# Minibinder designs against an ASCH domain-containing protein from Actinomycetes

Target sequence: MTSPELGRIMLISVHPRHVERILDGTKTVELRRTKPAIDPGQPAVIYATMPSGALVATCRIAAVEVSAPSRLWRTVGSAAQVSRAEFDRYYCNSTIAVALHLNDVRPLSDPVTLGQLRARSRFHPPQTWHFVNERDLRFMLGGHPSAHVMAELITC

Starting binder sequence: MATIVIVVERVGNRYVLEIKEGGEITTVIEVPPEAVDRVARRVARQIRKELNVTPTVEYVERRRRRQ

In silico complex, binder last:
């Protein structure tokens, strides 16, 4: 019996300007200050924050890289699609830096808007990220056109 | 100058790459099993290119079918 031990989805909030770079393939790394409790390969759904306010893409967290900020810049600076000044400001009070390497990015042809999510649930966009299980995801999406794409993520 | 070692170890269903400089872990990269060789080669190439040092790559076999 193959159990879906990783049957949860990482909902990750990303600013629209970074979402644009993720969708066009130039940004393959998402930067964070804390390490999420995930195994590599974690299925994820990108929530584009306001003004977009929607689930816009699926992906997987292919690798998790942790180092001091200065070292991380040397390895992933260009892949993160941020300026050196933005990078330094983001990490100015941090002793560690986390790079979430993204792969398998697939835009949703039908984004799921915040309003659509709230019509079915007490959905709150994650401040940084949070997790939803298979049952909750099904309830949140209902009959939305993108529900089938999300179901494929859950099956591995 | 400190030596650079990439220690590759399987931990459960993931591989952990630890980059050690002078014995200190400076970077930790976690990857799925299918990506480990590709990532290890890429990291070694980046280190060689940026620091002009050829790192040692050490694979630590932790999984034993029996002891």
């Amino acid at each position: 019996m193959t159990s879906p031990e990783l049957g949860r989805i990482m909902l990750i909030s990303v600013h629209p300007r970074h979402v644009e770079r993720i969708l066009d393939g130039t940004k393959t790394v998402e930067l964070r200050r804390t390490k999420p409790a995930i195994d590599p390969g974690q299925p994820a759904v990108i929530y584009a924050t306001m003004p977009s306010g929607a689930l816009v893409a699926t992906c997987r967290i292919a690798a998790v890289e942790v180092s001091a900020p200065s070292r991380l810049w040397r390895t992933v600076g260009s892949a993160a699609q941020v300026s050196r000044a933005e990078f330094d400001r983001y990490y100015c009070n941090s002793t560690i830096a986390v790079a979430l390497h993204l792969n398998d990015v697939r835009p949703l042809s039908d984004p799921v808007t915040l309003g659509q999510l709230r019509a079915r649930s007490r959905f709150h966009p994650p401040q940084t990220w949070h997790f939803v299980n298979e049952r909750d995801l099904r309830f949140m999406l209902g009959g939305h056109p993108s529900a089938h794409v999300m179901a494929e993520l859950i099956t591995c | 100058m400190a030596t650079i070692v990439i220690v590759v170890e399987r931990v459960g269903n993931r591989y952990v790459l630890e980059i050690k400089e002078g014995g200190e872990i400076t970077t930790v990269i976690e990857v799925p099993p299918e990506a480990v060789d590709r990532v290890a080669r890429r990291v070694a190439r980046q280190i060689r290119k940026e620091l002009n040092v050829t790192p040692t790559v050490e694979y630590v076999e932790r999984r034993r079918r029996r002891q």

All structures and effects on binding described here were predicted computationally, and none was measured in the laboratory.

## Design 1: T27S/I29T

Both swaps lay in the binder's third strand, where T27 rested against target E65 and S67, and I29 against E65. The design was predicted to bind worse and could not be placed reliably on the target. The smaller side chains may have covered E65 less well, although their effects were not separated.

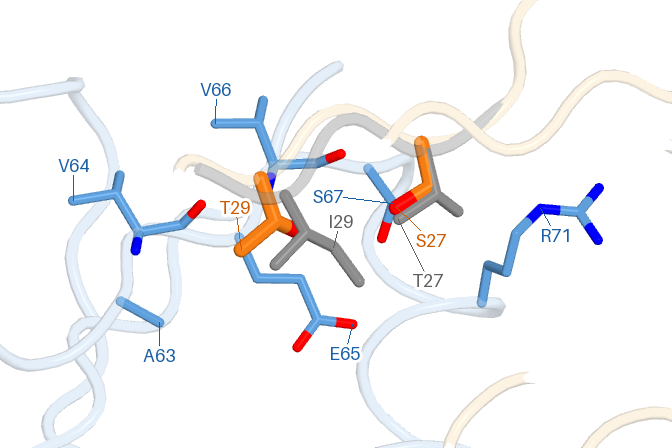
T27S/I29T overlaid on the parent pose near target E65, V66 and S67, with old side chains gray, new ones orange and target residues blue. Only one of the repeated predictions is pictured each time, with dashes for its possible hydrogen bonds; a bond that most other predictions lack is treated as absent in the text.

## Design 2: N13F/V28E/I29L/E50P

Loop residue N13 grazed target D39, V28 formed a backbone hydrogen bond with target V66, I29 lay against target E65, and helix residue E50 met target R74. The modelled interface deteriorated sharply, leaving no dependable binding geometry. Proline could have distorted the helix, but any of the four swaps may have contributed.

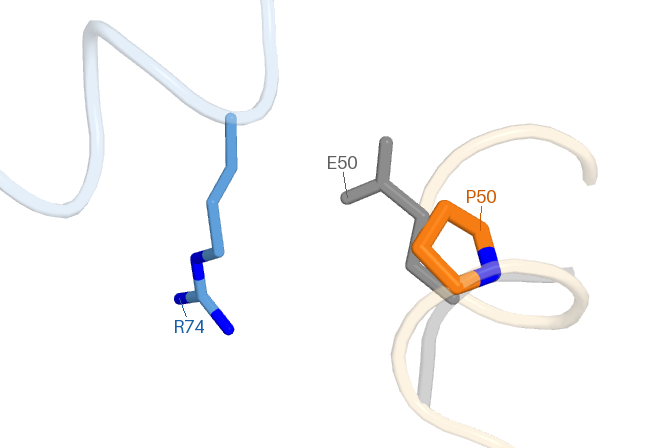
E50P overlaid on the parent pose beside target R74.

## Design 3: E21K

E21, in the second strand, formed a salt bridge with target R71. Lysine was predicted to impair binding severely, and the binder's position became uncertain. Reversing the charge presumably turned attraction to the arginine into repulsion.

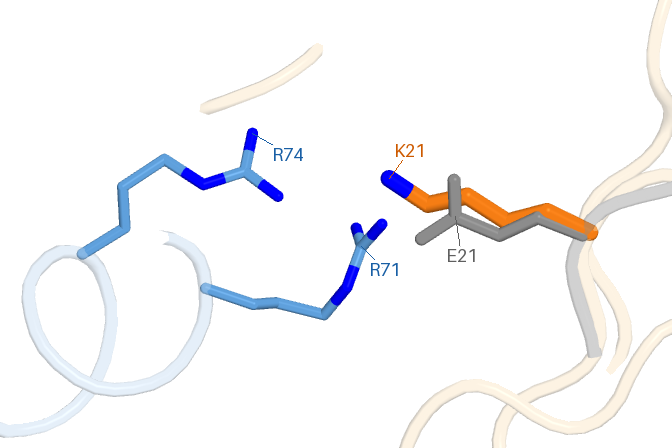
E21K overlaid on the parent pose near target R71 and R74.

## Design 4: T27V

This swap replaced the hydroxyl of T27, which lay against target E65 and S67, with a methyl group. The design was far inferior by the score and yielded no trustworthy complex. Valine closely matches threonine in shape, and the parent's contacts did not explain so large an effect in this sequence.

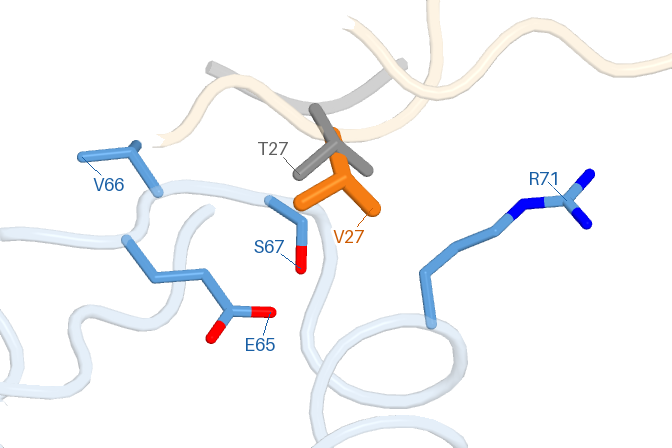
T27V with target E65, V66, S67 and R71.

## Design 5: V28Y

V28 paired with target V66 through its backbone. With tyrosine there, the binder was predicted to bind worse and lacked a well-defined placement. The ring may have crowded the junction between the strands, or the pairing may have benefited from a β-branched residue, a type that favors an extended backbone.

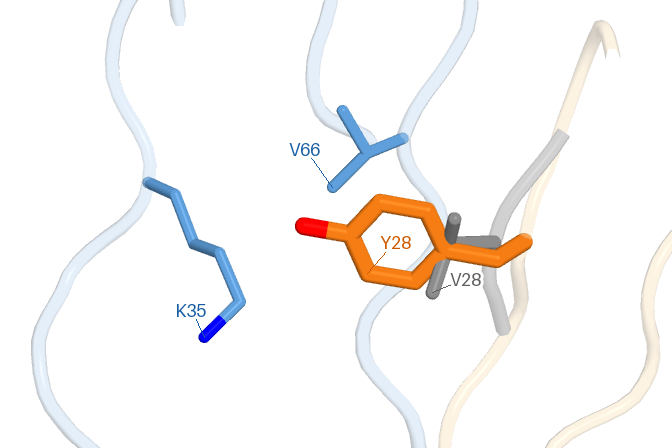
V28Y with target K35 and V66.

## Design 6: R14E

R14, in the second strand, formed a salt bridge with target D39 and leaned on target P40. Glutamate was predicted to be very harmful, and no reliable contacts could be assigned. Placing a negative charge next to the target's aspartate was the likely problem.

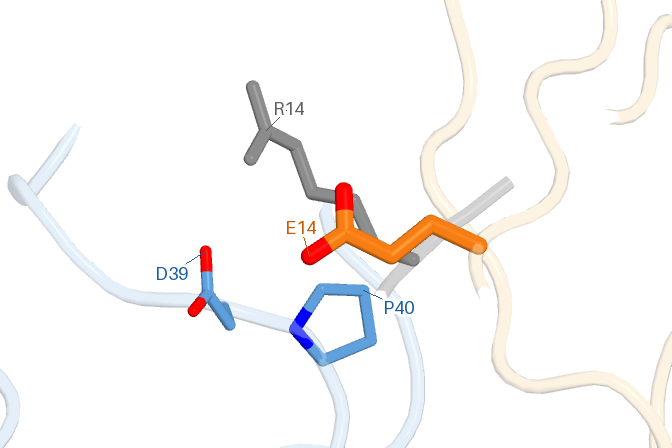
R14E with target D39 and P40.

## Design 7: E21L

Leucine replaced the glutamate that paired with target R71. The modelled interface deteriorated greatly, with no credible docked arrangement. Because a neutral residue fared poorly just as lysine had, losing the salt bridge was probably costly even without added repulsion.

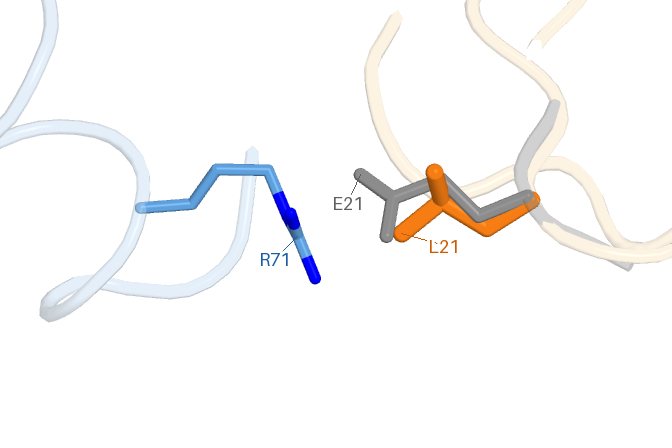
E21L overlaid on the parent pose beside target R71.

## Design 8: E30R

E30, in the third strand, formed a salt bridge with target K35, rested on target P40 and hydrogen-bonded to target V64 backbone to backbone. The variant was predicted to bind much worse, and its orientation was unresolved. Arginine could in principle keep the backbone bond, so the loss more likely arose from setting a long, positive side chain against K35.

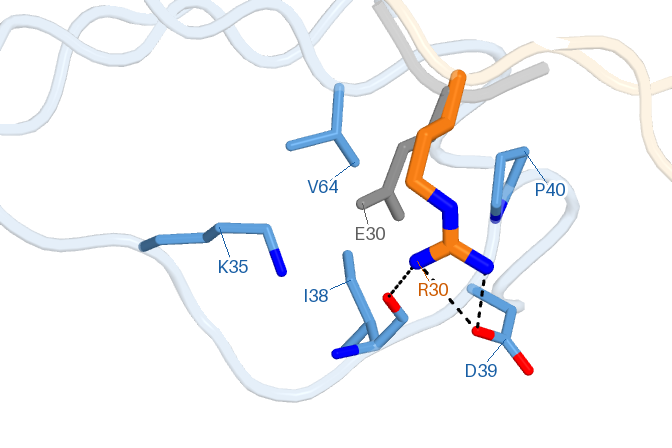
E30R with target K35, I38, D39, P40 and V64.

## Design 9: E50W

Helix residue E50 lay against target R74. Tryptophan was predicted to impair binding strongly, and the complex could not be modelled with confidence. Although aromatic rings can stack on arginine, this one may have been too bulky, and it removed a complementary negative charge.

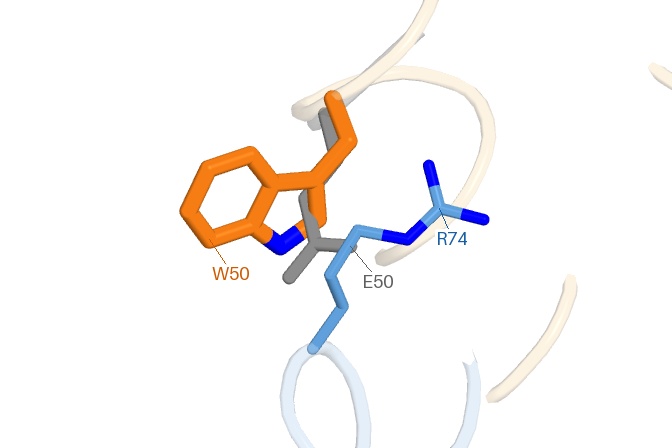
E50W overlaid on the parent pose beside target R74.

## Design 10: E50V

A small hydrophobic residue replaced the same glutamate next to target R74. The design was inferior by the score, though less so than with tryptophan, and its placement was again unreliable. Bulk alone therefore seemed insufficient to explain the sensitivity of position 50, as both swaps removed the acid.

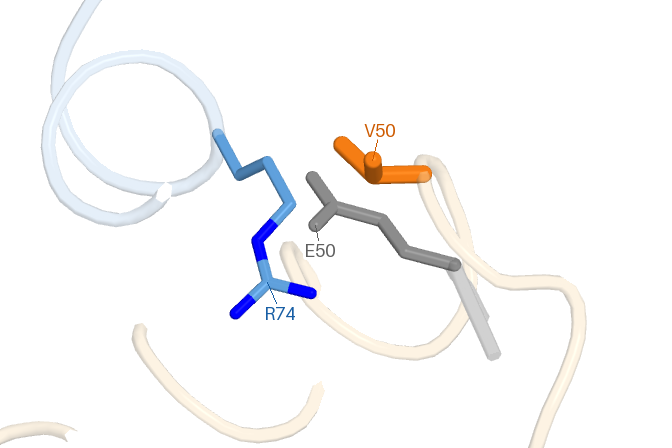
E50V with target R74.

## Design 11: T27Y

Tyrosine replaced the threonine that sat against target E65 and S67. This swap was predicted to be highly harmful and gave no convincing binding mode. A large ring may not have fitted where the binder's strand ran close to the target.

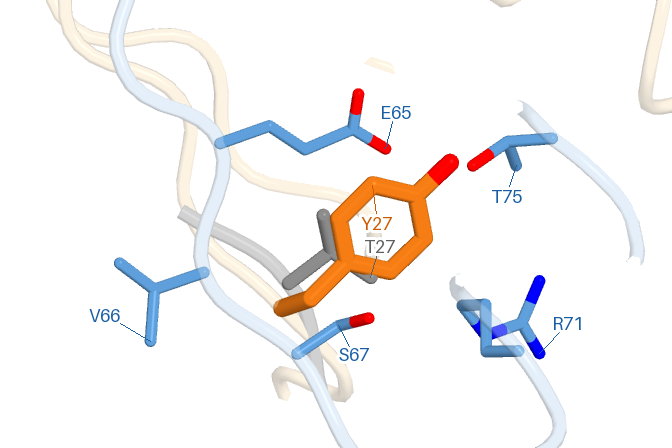
T27Y with target E65, V66, S67, R71 and T75.

## Design 12: E21D/T27I/I29L/Q46M

In the parent sequence, E21 paired with target R71, T27 and I29 flanked target E65, and helix residue Q46 brushed target T75. Together the swaps were predicted to bind far worse, with no dependable contacts. Aspartate kept the charge but may have been too short to reach R71, while the strand swaps may have altered the fit around E65. No single cause was isolated.

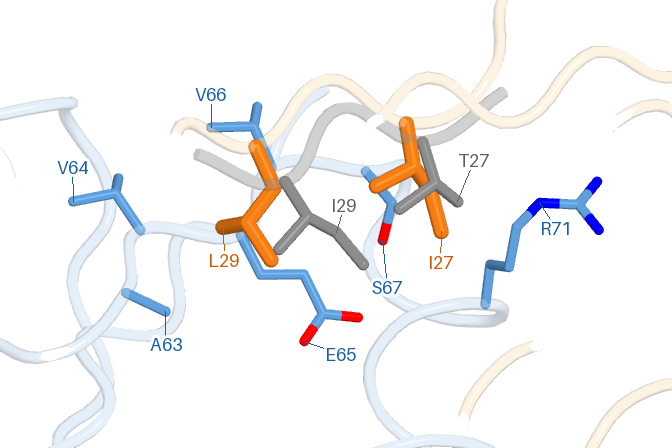
T27I/I29L overlaid on the parent pose near target A63 to S67 and R71.

## Design 13: V28T/V39R

V28 formed the backbone bond to target V66, whereas binder V39, in the helix, had no consistent target contact. The modelled interface improved greatly, and this design became the parent sequence.

T28 kept the backbone bond, and R39 lightly touched target A63 and H101. Elsewhere, binder T26 gained a hydrogen bond to target R71, and binder P32 settled against target P40. Threonine preserved β-branching while adding polarity, and arginine reached farther than valine. Either could have helped seat the binder, and neither was tested alone.

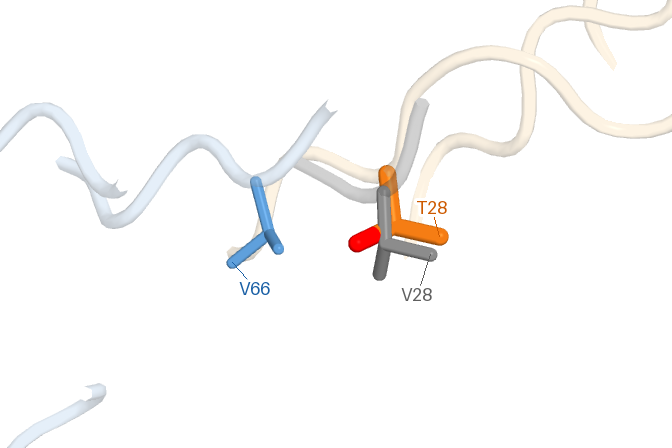
V28T with target V66.

## Design 14: E21W/T26L/Q46H/E50W

In the new parent sequence, E21 and E50 formed salt bridges with target R71 and R74, respectively. T26 hydrogen-bonded to R71, and Q46 skimmed target R74 and T75. The combination was predicted to impair binding severely and left the complex ill-defined. Removing both acids facing the arginines was a plausible cause, consistent with the earlier single swaps at positions 21 and 50.

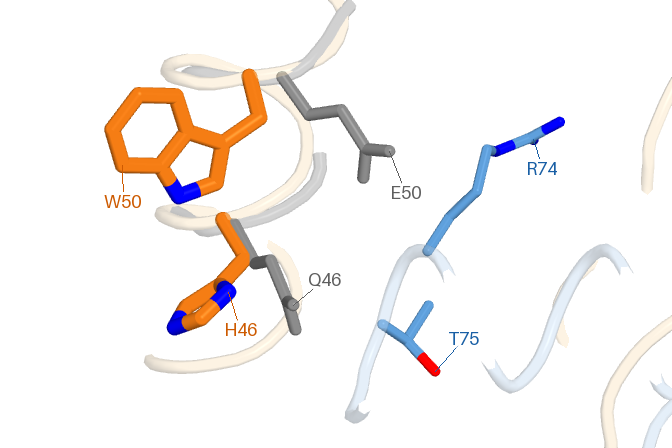
E50W/Q46H overlaid on the parent pose near target R74 and T75.

## Design 15: T26E/V31A

Both residues lay in the third strand, with T26 touching and hydrogen-bonding to target R71, and V31 resting on target A63. The design was far inferior by the score and could not be positioned reliably. Glutamate might have been expected to suit R71, but it could have repelled binder E21, which already engaged that arginine. Alternatively, alanine may have left a gap by A63.

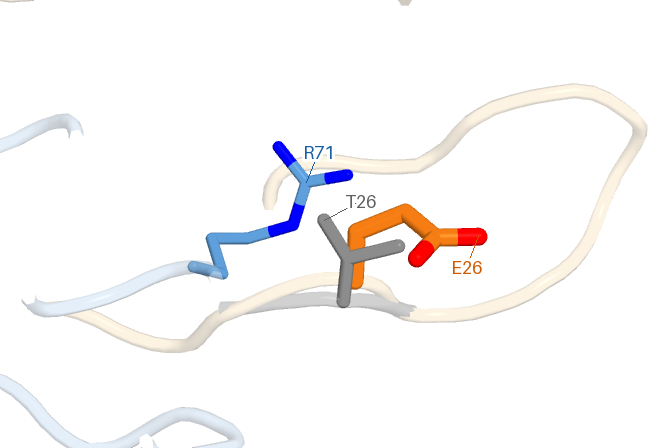
T26E overlaid on the parent pose beside target R71.

## Design 16: P32M

P32, in the loop after the third strand, lay against target P40. Methionine was predicted to improve binding and was carried into the parent sequence.

M32 extended across target P40, G41 and A62, although binder R14 lost its contact with P40 and T26 lost its hydrogen bond to target R71. The flexible, nonpolar side chain probably covered this patch of small residues better than the proline ring had.

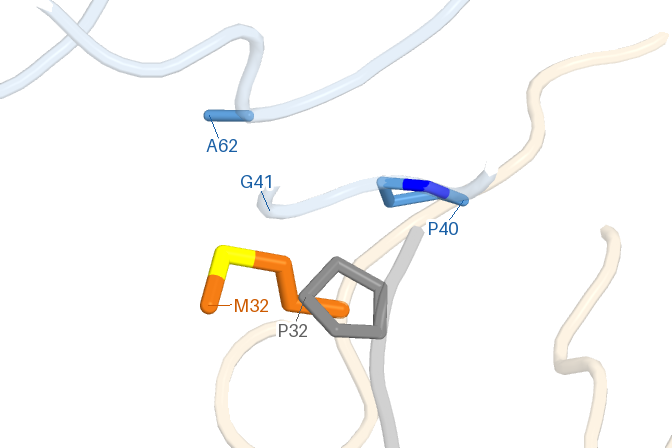
P32M with target P40, G41 and A62.

## Design 17: N13D/R14H/T27V/A35I

Binder loop residues N13 and A35 had no lasting target contacts, R14 formed a salt bridge with target D39, and T27 lay against target E65 and S67. The design was predicted to bind better, and all four swaps entered the parent sequence.

D13 made no regular contact, H14 rested on target P40 without the salt bridge, and V27 kept the contacts of threonine. I35 reached target A62, binder V31 lay against target A63, and M32 gained a backbone hydrogen bond to A62. Fuller coverage around A62 may have explained the gain, but no swap could be credited individually. T27V had been very harmful by prediction in design 4, so its effect apparently depended on the surrounding sequence.

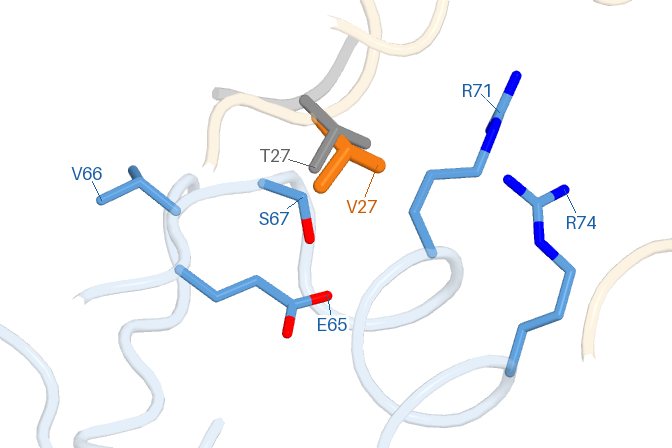
T27V with target E65, V66, S67, R71 and R74.

## Design 18: T26V

T26 still lay against target R71, though without its earlier hydrogen bond. Valine was predicted to be harmless, giving about the same result, and the parent sequence was retained. V26 made the same contact, suggesting that shape mattered more than the hydroxyl in this background.

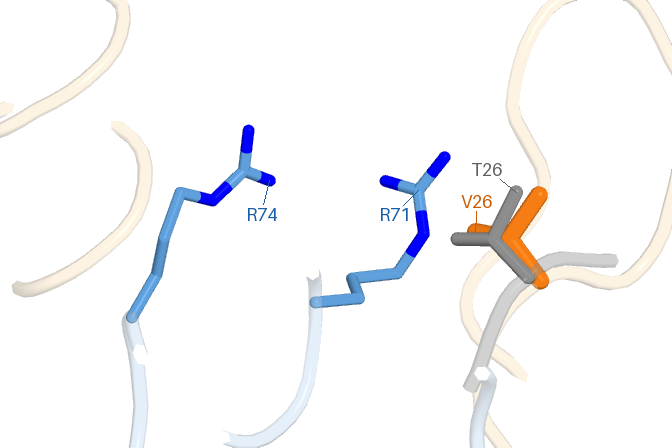
T26V with target R71 and R74.

## Design 19: E9A

E9, in the first strand, had no persistent contact with the target. The modelled interface was essentially unchanged in quality, and the swap was not carried forward. A9 likewise made no contact, which probably explained the tolerance. Binder E50 lost its packing against target R74, for no evident reason.

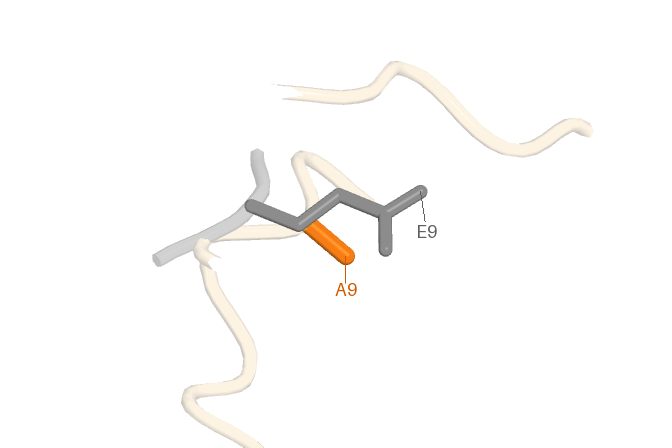
E9A, with no target residue close enough to be drawn.

## Final sequence and interface preferences

Design 17 was the best overall. It differed from the start by N13D/R14H/T27V/V28T/P32M/A35I/V39R, was predicted to bind far better, and had a confidently modelled interface.

Final binder sequence: MATIVIVVERVGDHYVLEIKEGGEITVTIEVMPEIVDRRARRVARQIRKELNVTPTVEYVERRRRRQ

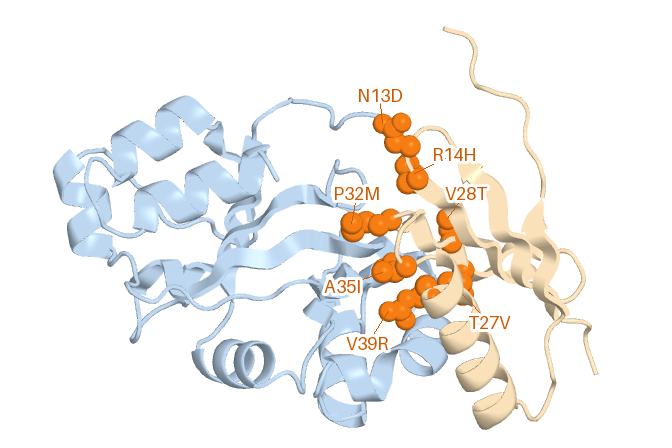
The final complex, with the target pale blue, the binder pale orange and side chains that differ from the start as orange spheres.

The predictions favored a binder strand paired along target residues A62 to V66, with backbone hydrogen bonds from T28 to V66, E30 to V64 and M32 to A62. Compact, β-branched side chains suited this strand: threonine or valine at position 26 against target R71, V27 and I29 around target E65, T28 at the pairing, and V31 on target A63. Valine at position 27 was accommodated only alongside other swaps.

Glutamates were favored opposite the target's basic residues, with E21 bridging to R71 and R74, E30 bridging to K35, and E50 lying against R74. Binder Q46 and L51 added helix contacts with target T75 and R74, respectively. On the target's P40, G41 and A62 patch, the predictions favored nonpolar coverage by M32, with I35 and H14 alongside in the best design. The salt bridge to target D39 appeared dispensable in that setting.

The changes to avoid, according to the predictions, were charge reversal at binder positions 14, 21 and 30, hydrophobic replacement of E21 or E50, and tyrosine at position 27 or 28.